Client: The target is the amino acid-binding ACT domain protein from Dethiobacter alkaliphilus.
Target sequence: MIETLLAKTQLKLYPEPVVVVGLDPETRRQVVELAHRDGMISLVFLPHEVTMIVTEALWQEAGSLFPAAKAESGFCLLTLDITLPWNVVGYLARVTEILAEAEISVGVISSHASDHLLIREAELPKAIEWLANLGVTFKSD
Starting antibody, VH then VL, each numbered sequentially: VH: EVQLVESGGGLVQPGGSLRLSCAASEILLDYDFMRWVRQAPGKGLEWVSDILSVDYTSYADSVKGRFSISRDNSKNTMYLQMSDLRAEDTAVYYCARDRFRGKDYGWVWGQGTTVTVSS VL: DIQMTQSPASLSASVGDRVTISCQASQDVEKFVNWYQHKPGRAPKLLIFDASKLYTGVPSRFSGSGSGTHFTLTISSLQPEDIATYYCLQDYNRPRTFGGGTKVEIK

Co-folded model of the target and the binder:
Amino acid sequence: MIETLLAKTQLKLYPEPVVVVGLDPETRRQVVELAHRDGMISLVFLPHEVTMIVTEALWQEAGSLFPAAKAESGFCLLTLDITLPWNVVGYLARVTEILAEAEISVGVISSHASDHLLIREAELPKAIEWLANLGVTFKSD
Amino acid sequence: EVQLVESGGGLVQPGGSLRLSCAASEILLDYDFMRWVRQAPGKGLEWVSDILSVDYTSYADSVKGRFSISRDNSKNTMYLQMSDLRAEDTAVYYCARDRFRGKDYGWVWGQGTTVTVSS
Amino acid sequence: DIQMTQSPASLSASVGDRVTISCQASQDVEKFVNWYQHKPGRAPKLLIFDASKLYTGVPSRFSGSGSGTHFTLTISSLQPEDIATYYCLQDYNRPRTFGGGTKVEIK
Repeated sequence: MIETLLAKTQLKLYPEPVVVVGLDPETRRQVVELAHRDGMISLVFLPHEVTMIVTEALWQEAGSLFPAAKAESGFCLLTLDITLPWNVVGYLARVTEILAEAEISVGVISSHASDHLLIREAELPKAIEWLANLGVTFKSD
Repeated sequence: EVQLVESGGGLVQPGGSLRLSCAASEILLDYDFMRWVRQAPGKGLEWVSDILSVDYTSYADSVKGRFSISRDNSKNTMYLQMSDLRAEDTAVYYCARDRFRGKDYGWVWGQGTTVTVSS
Repeated sequence: DIQMTQSPASLSASVGDRVTISCQASQDVEKFVNWYQHKPGRAPKLLIFDASKLYTGVPSRFSGSGSGTHFTLTISSLQPEDIATYYCLQDYNRPRTFGGGTKVEIK
């Protein structure tokens, strides 16, 4: 079951590098003003932290508004492009297990339709090769 | 054995243009970055540009706006279109690609093509 | 930009000598440092990747170590064919940057 789903999975690369930004919760209002901008990808609001994921282009444009931010650049965003049956268990676990065996650090973002992987750009070819061994395909456009 | 062969170098006047090509002996995969690196006479190696796809490219500040990288995987070839050439662009230009083999990873390089910008 | 400061710029050693080349990154680059050997008129050749992993087919006299900001390449017993210029490369972030190179010669 999981191997069949992996064989149907296409990796889609978001066409720009991304930056993961950690912010103080007190910046919440300033962050919301960026929410509709091109290049905003993800916002997470927690009691002790605001996290945003943005394109490198947006961060270069707006980053000076957040002088206390902790920004981590050099990431790629990969979408696991597959529609999963509602009762599937272990799909993401198998994906992340393979990447762990390859010694690749991965972050995960879940949207309504898909799971997405944050991977260092330097490790992108290795990540794709290891997932390809499970039948996962890749398309760069 | 992967081989990369650069071509298109030569003598050009300042302000001129050249197009470099890099032909691969093996199929280029969509997830292999292709890269240009140059070495000016008596200098070290300088990264110039990367490409993964038409929308996923990067350039050194020294060449941004003047150089354009492209690739055509159906021809196993990468290109560097150089415009508004200057004396400081004189260098041996190497192409390189990502290579994953077993657990090995790194860049595999061509032997280079020489660009000379001189009046 | 991440600066890679490589030392020495050149060295001269006898066959059989142990040679050590260092590379200092201006910020933490984790393990993402590769070492290349470059001989005039030839393609640069990968020796070490991820700071310490020996590329398959490279002689075992080559080794790499380090993480974070300080990295070394060691040749345990220098051979005549090791005459070359050696470069470190950080592949951590853009722009990718090389050290200034170390020219190794035989006395």
Every structure and outcome discussed here is a model's computed view of the interface, not a laboratory measurement.

Client: In CDR-L1, VL Lys31 forms a salt bridge with target Glu123, though it also sits near the like-charged target Lys126. Is binding predicted to be impaired by asparagine in place of Lys31?

Consultant: Yes, impaired, by a plain margin in the prediction. Asn31 has no steady contact with the target. Asparagine is neutral, so the likely cost is the lost charge pairing with Glu123. The parent stays as it was.

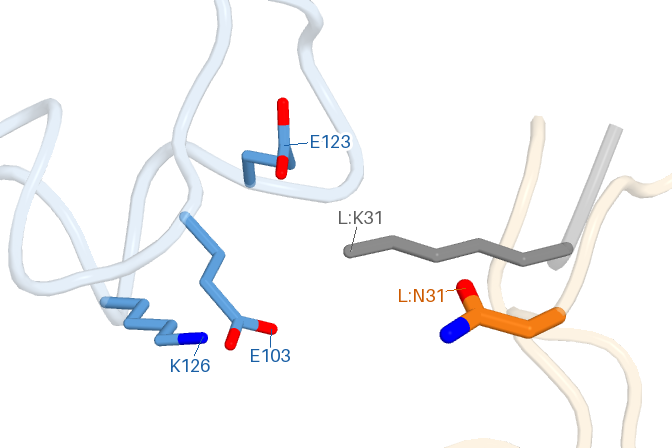
VL Lys31 (gray) and its asparagine replacement (orange), with target residues Glu103, Glu123 and Lys126 in blue. In every panel, a dashed line is a polar contact in that particular model; only those that persist from model to model count as bonds in the text.

Client: VH Tyr56, in CDR-H2, packs on target Leu13, Pro15, Glu16, Pro17 and Glu121, and hydrogen-bonds to Glu121. Tell me if arginine in place of Tyr56 is expected to compromise binding.

Consultant: Yes, binding is predicted to be badly compromised. The model no longer settles on a dependable placement for the antibody, so no new contacts can be read. Arginine could in principle pair with the nearby glutamates, but that apparently doesn't make up for losing the aromatic ring. The parent is unchanged.

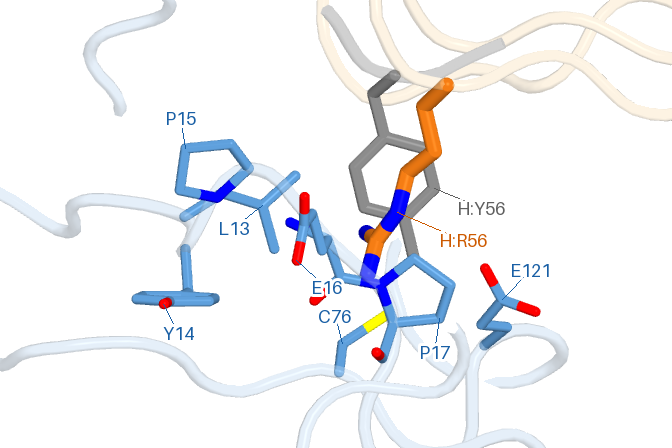
Arginine in place of VH Tyr56, beside target residues Leu13, Pro15, Glu16, Pro17 and Glu121.

Client: The next variant carries four mutations: in VH, histidine in place of Phe33, lysine in place of Tyr56 and lysine in place of Phe100; in VL, valine in place of Arg94. Phe33 packs on target Glu121 and Leu124, and Phe100 on Lys126, Glu129 and Trp130. Arg94 packs on Pro17 and forms a salt bridge with Glu121. Tyr56 is as described. If it isn't too much trouble, could you let me know whether this set is likely to hurt the interaction with the target?

Consultant: Yes, it likely hurts it, and severely. The predicted complex loses its definition, leaving no reliable new contacts. Three aromatic side chains and one charge pairing are given up together, which may explain the result, but the shares can't be separated. The parent stands.

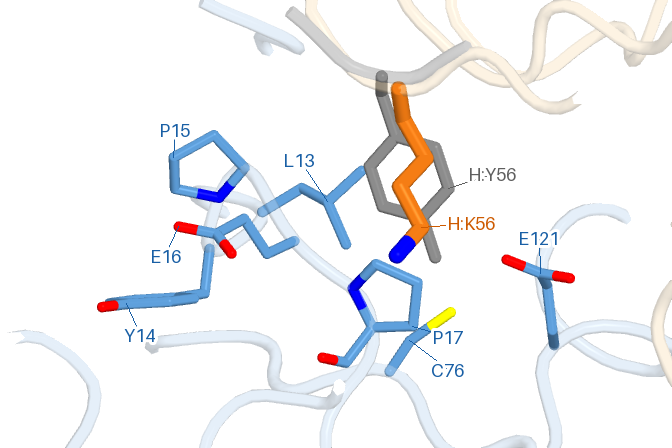
Lysine in place of VH Tyr56, with the variant laid onto the earlier pose near target residues Leu13, Pro15, Glu16 and Glu121.

Client: I am working through a panel of designs and would really appreciate your view: do lysine in place of VH Asp30, isoleucine in place of VL Asp91 and aspartate in place of VL Tyr92 make the binder stick better to the target, as predicted? Asp30 packs on target Phe138, Asp91 makes only marginal contact with Ala122, and Tyr92 packs on and hydrogen-bonds to Arg120.

Consultant: No, the prediction is much worse binding. No trustworthy arrangement emerges, so the fate of each contact is unknown. Aspartate's charge could suit Arg120, yet the set as a whole fails in the model, and the contacts don't show which mutation is responsible. The parent is kept.

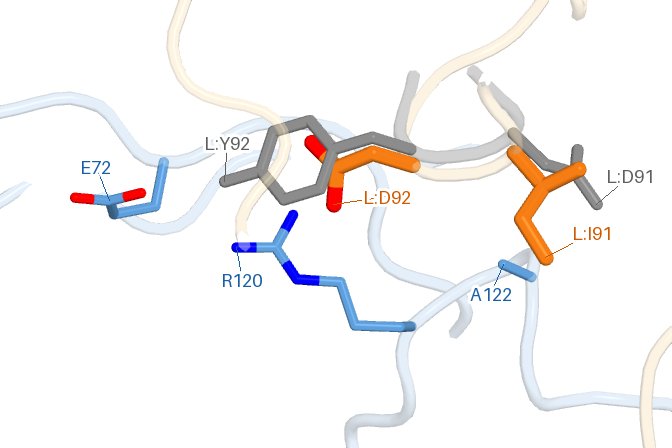
Aspartate in place of VL Tyr92 and isoleucine in place of VL Asp91, laid onto the earlier pose, with target residues Glu72, Arg120 and Ala122.

Client: This variant has threonine in place of VH Asp30, phenylalanine in place of VH Tyr31, phenylalanine in place of VH Tyr56 and histidine in place of VL Lys53. Tyr31 packs on target Pro125, Ile128, Glu129 and Phe138 and hydrogen-bonds to Glu129; Lys53 forms a salt bridge with Glu103. Asp30 and Tyr56 are as before. Is binding predicted to be impaired?

Consultant: Yes, heavily impaired in the prediction, again without a pose clear enough to interpret. Both phenylalanines keep an aromatic ring but lose the hydroxyl, so lost polar contacts may contribute. With four mutations together, that remains a guess. The parent doesn't change.

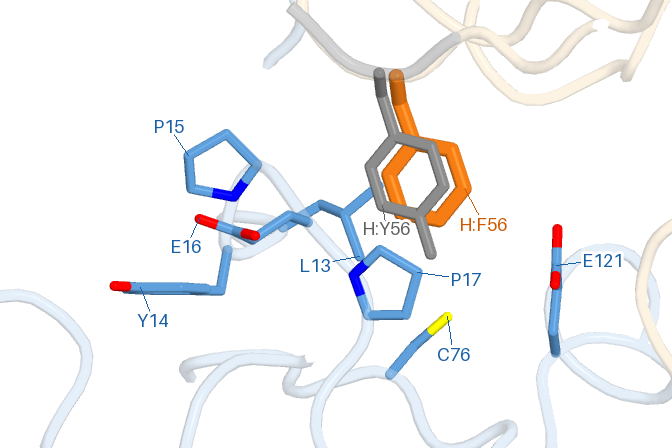
Phenylalanine in place of VH Tyr56, near target residues Leu13, Pro15, Glu16, Pro17 and Glu121.

Client: Back to VL Lys31 and its salt bridge with target Glu123. Tell me if glutamate in place of Lys31 is expected to compromise binding.

Consultant: Yes, the model has binding strongly compromised, more so than with asparagine there. The placement becomes uncertain. Glutamate would bring a negative charge towards Glu123, so repulsion is the likely reason. The parent remains.

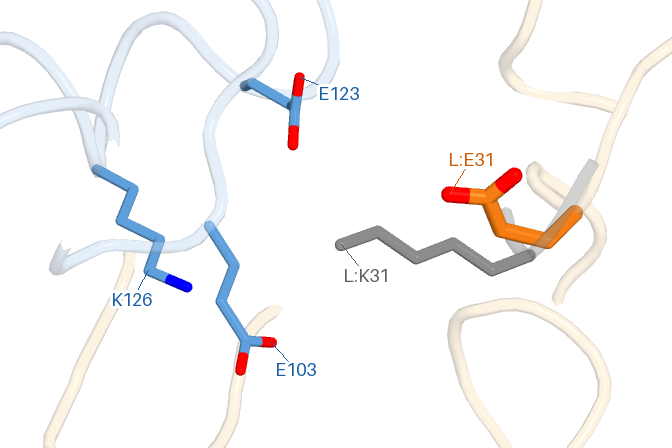
Glutamate in place of VL Lys31, with target residues Glu103, Glu123 and Lys126.

Client: VH Phe33, in CDR-H1, packs on target Glu121 and Leu124. If it isn't too much trouble, could you let me know whether asparagine in place of Phe33 is likely to hurt the interaction with the target?

Consultant: Yes, it likely hurts it a great deal. This single mutation is enough for the model to lose a convincing binding mode. Asparagine is smaller and polar, and probably can't replace the ring's packing. The parent is retained.

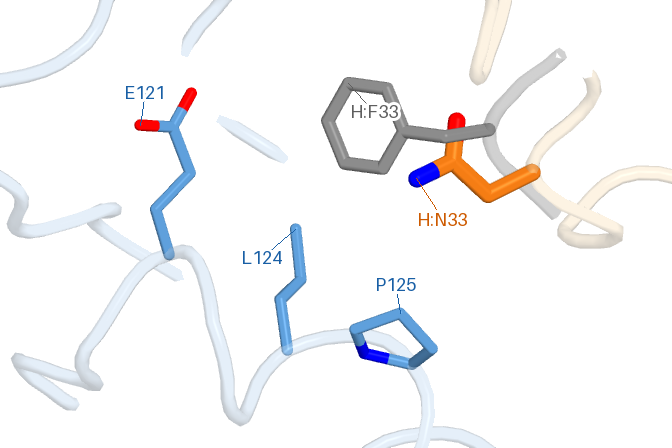
Asparagine in place of VH Phe33, with target residues Glu121, Leu124 and Pro125.

Client: VL Arg94, in CDR-L3, packs on target Pro17 and forms a salt bridge with Glu121. Does serine in place of Arg94 make the binder stick better to the target, as predicted?

Consultant: No, it makes predicted binding plainly worse. Ser94 has no lasting contact with the target. VH Tyr105 gains a hydrogen bond to the backbone of Ala122, but that doesn't compensate. Serine is short and uncharged, so losing the pairing with Glu121 is the likely cost. The parent holds.

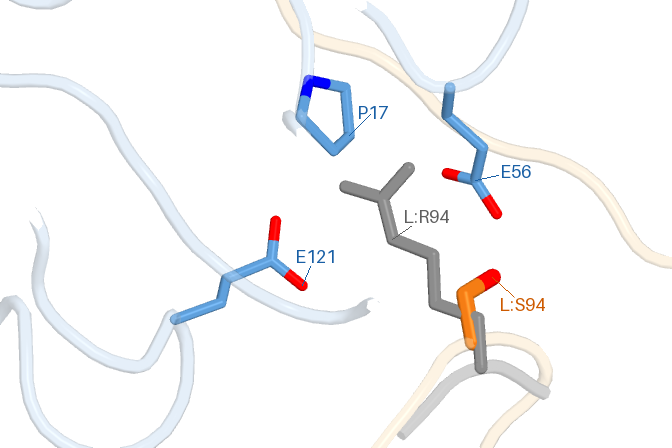
Serine in place of VL Arg94, with target residues Pro17, Glu56 and Glu121.

Client: Now four together: leucine in place of VH Ser53, and in VL, asparagine in place of Lys53, tryptophan in place of Tyr92 and leucine in place of Arg94. Ser53 only grazes target Ser140. Lys53 pairs with Glu103, Tyr92 contacts Arg120, and Arg94 contacts Pro17 and Glu121. Is binding predicted to be impaired?

Consultant: Yes, impaired by a wide margin in the prediction, with no interpretable pose. Two positive charges facing target glutamates are removed, a plausible cause, though the variant doesn't isolate it. The parent stays in place.

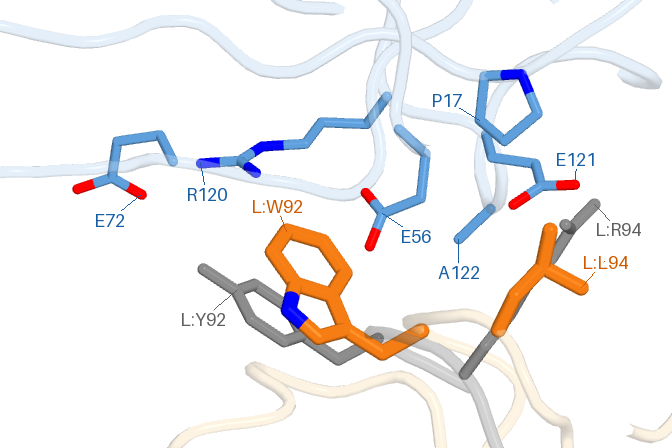
Tryptophan in place of VL Tyr92 and leucine in place of VL Arg94, with target residues Pro17, Arg120, Glu121 and Ala122.

Client: Tell me if asparagine in place of VH Phe33, combined with leucine in place of VH Phe100, is expected to compromise binding. Phe33 packs on target Glu121 and Leu124; Phe100, in CDR-H3, packs on Lys126, Glu129 and Trp130.

Consultant: Yes, severe loss of binding is predicted, and the interface can't be read with confidence. Asparagine at position 33 has the same outcome alone, so this says little about leucine at position 100. The parent is untouched.

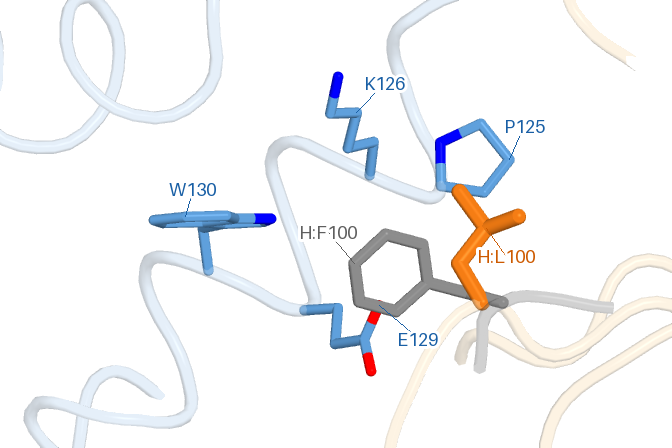
Leucine in place of VH Phe100, with target residues Pro125, Lys126, Glu129 and Trp130.

Client: VH Ser53 grazes target Ser140, and VL Phe32 packs on Ala122 and Glu123. If it isn't too much trouble, could you let me know whether threonine in place of Ser53 with tyrosine in place of Phe32 is likely to hurt the interaction with the target?

Consultant: No, it should actually help, by a plain margin in the prediction. Thr53 now packs on Phe138 and Ser140. Tyr32 keeps its earlier contacts, adds packing on Arg120 and hydrogen-bonds to Glu123. Tyrosine's added hydroxyl probably accounts for that bond, but the two mutations share the credit. Both carry forward in the new parent.

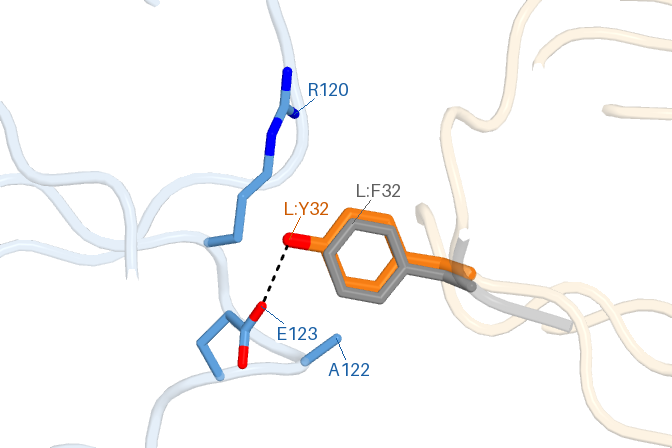
Tyrosine in place of VL Phe32, with target residues Arg120, Ala122 and Glu123.

Client: From that parent, do arginine in place of VH Tyr105, lysine in place of VL Tyr92 and aspartate in place of VL Asn93 make the binder stick better to the target, as predicted? Tyr105 now barely reaches target Ala122. Tyr92 packs on and hydrogen-bonds to Arg120; Asn93 packs on Ser73 and hydrogen-bonds to the backbone of Gly74.

Consultant: Yes, the model predicts improved binding. Arg105 packs on Ala122, hydrogen-bonds to its backbone and forms a salt bridge with Glu123. Lys92 hydrogen-bonds to the backbone of Ser73 but sits near like-charged Arg120. Asp93 keeps the earlier contacts and adds a hydrogen bond to Ser73. Arg105's charge match is a likely help, not an isolated one. All three mutations join the parent.

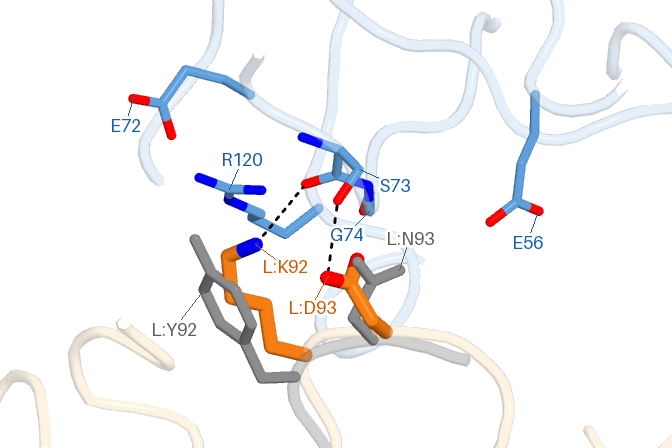
Lysine in place of VL Tyr92 and aspartate in place of VL Asn93, with target residues Ser73, Gly74 and Arg120.

Client: Next, in VH, proline in place of Val54, serine in place of Asp55 and tyrosine in place of Phe100, with phenylalanine in place of VL Lys92. Val54 has no steady contact, Asp55 barely meets target Pro15, and Phe100 packs on Pro125, Lys126 and Glu129. Lys92 is as you describe. Is binding predicted to be impaired?

Consultant: Not at all; it's plainly enhanced in the prediction. Pro54 packs on Asp141, and Ser55 hydrogen-bonds to Asp141 through both backbone and side chain. Thr53 also bonds to Asp141 but no longer packs on Ser140. Tyr100 keeps its packing and adds a hydrogen bond to Trp130, while Phe92 packs on Arg120. Removing two unfavorable charges, Asp55 near Asp141 and Lys92 near Arg120, may help. All four mutations enter the parent.

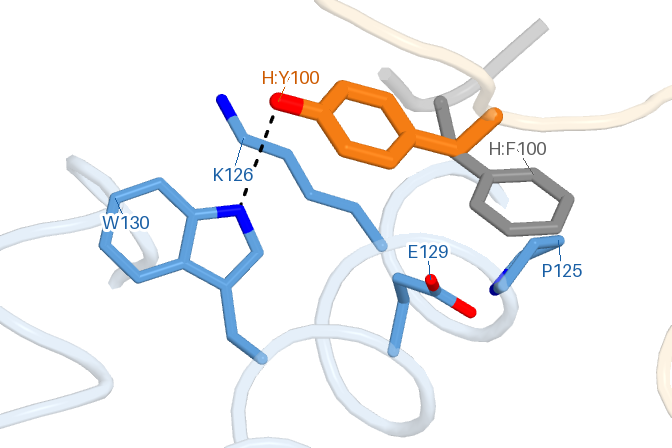
Tyrosine in place of VH Phe100, with target residues Pro125, Lys126, Glu129 and Trp130.

Client: Tell me if valine in place of VH Tyr31, glycine in place of VH Leu52 and leucine in place of VL Tyr32 are together expected to compromise binding. Tyr31 packs on target Ile128 and Phe138 and hydrogen-bonds to Glu129. Leu52 packs on Leu13 and Leu124. Tyr32 packs on Arg120, Ala122 and Glu123, with a hydrogen bond to Glu123.

Consultant: Yes, binding is predicted to be drastically compromised, and the pose dissolves into uncertainty. Two aromatic rings and a greasy side chain disappear at once, so lost packing is a reasonable explanation, without ranking the three. The parent is preserved.

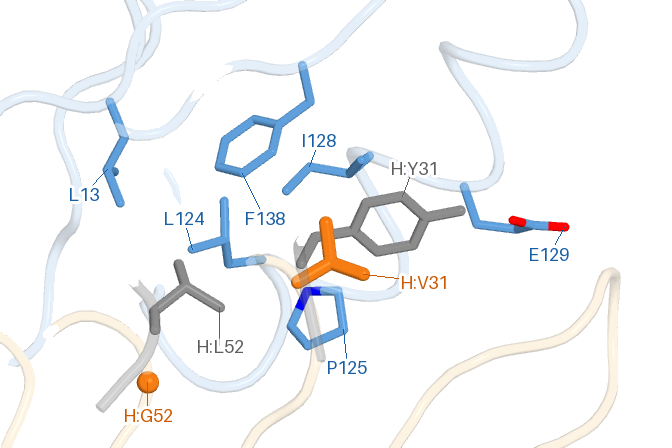
Valine in place of VH Tyr31 and glycine in place of VH Leu52, with target residues Leu13, Leu124, Ile128, Glu129 and Phe138.

Client: VH Tyr56 still packs on target Leu13, Pro15, Glu16, Pro17 and Glu121 and hydrogen-bonds to Glu121, while VL Arg96 forms a salt bridge with Glu121. If it isn't too much trouble, could you let me know whether threonine in place of Tyr56 with histidine in place of Arg96 is likely to hurt the interaction with the target?

Consultant: Yes, it likely hurts it greatly. Here the contacts are visible: Thr56 keeps only Leu13, and His96 hardly meets Glu121. VL Arg94 also loses Pro17. Phe33 gains Leu124 and Thr53 regains Ser140, but not enough to offset this. Threonine's small size probably explains its reduced reach. The parent persists.

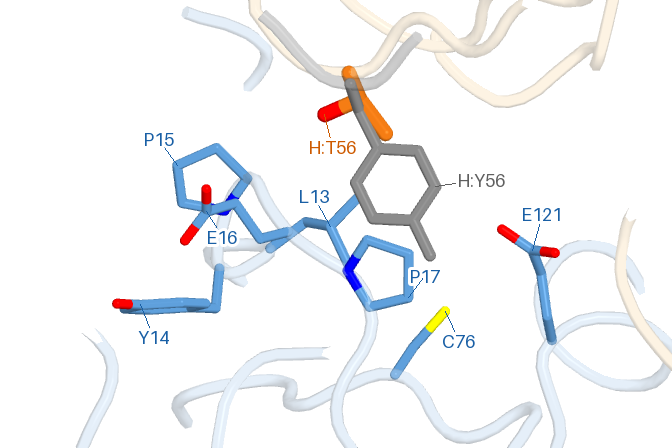
Threonine in place of VH Tyr56, with target residues Leu13, Pro15, Glu16, Pro17 and Glu121.

Client: VH Gly106, in CDR-H3, has no steady contact with the target. Does methionine in place of Gly106 make the binder stick better to the target, as predicted?

Consultant: Yes, predicted binding improves plainly, although Met106 touches nothing on the target either. Elsewhere, VH Arg99 gains a salt bridge with Glu129, Phe33 shifts from Glu121 to Pro125, and Tyr56 adds Leu124. Against that, Asp30 loses Phe138 and Tyr31 loses its hydrogen bond to Glu129. The contacts don't explain how the methionine brings this about. It joins the parent.

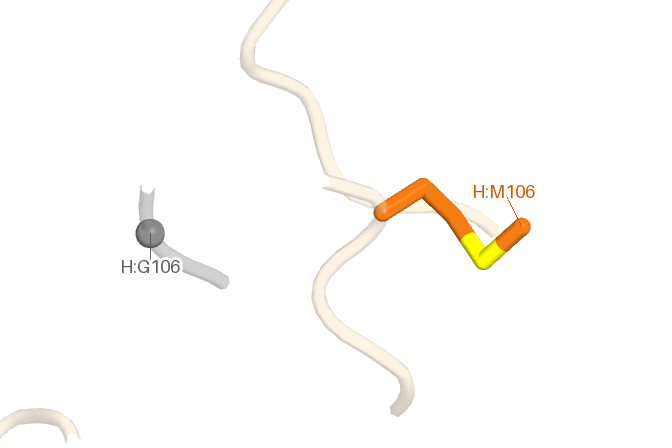
Methionine in place of VH Gly106, with the old binder laid onto the new pose and no target residue close enough to draw.

Client: Which design is the overall best?

Consultant: The one with Met106, carrying every mutation kept along the way. It is predicted to be far better than the start.
Final antibody, VH then VL: VH: EVQLVESGGGLVQPGGSLRLSCAASEILLDYDFMRWVRQAPGKGLEWVSDILTPSYTSYADSVKGRFSISRDNSKNTMYLQMSDLRAEDTAVYYCARDRYRGKDRMWVWGQGTTVTVSS VL: DIQMTQSPASLSASVGDRVTISCQASQDVEKYVNWYQHKPGRAPKLLIFDASKLYTGVPSRFSGSGSGTHFTLTISSLQPEDIATYYCLQDFDRPRTFGGGTKVEIK

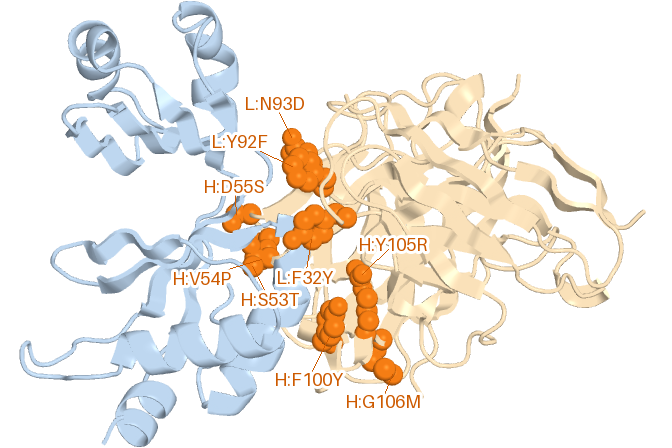
The whole final complex, target pale blue and binder pale orange, with side chains that differ from the start as orange spheres.

Client: So what does this target want from a binder?

Consultant: The predictions favor aromatic packing from VH and positive charge from VL. VH Tyr56 is central, lying over target Leu13, Pro15, Glu16 and Glu121; arginine alone fails there, and lysine, phenylalanine and threonine fail in company. VH position 33 favors phenylalanine over asparagine. Tyrosine suits VH position 100 and VL position 32, though only combined variants support that.

Target Glu103, Glu121 and Glu123 favor basic partners: VL Lys53, Arg94 and Arg96, and Lys31. Single mutations support Lys31 and Arg94 directly; the case for the other two is less certain. Avoid an acidic residue at VL position 31 above all.

Around target Asp141, VH Thr53, Pro54 and Ser55 form a favorable small, uncharged set, tested only alongside other mutations. VL position 92 is more permissive: lysine and phenylalanine both appear in improved variants. And Met106 is a reminder that a predicted gain can come from a residue that never touches the target.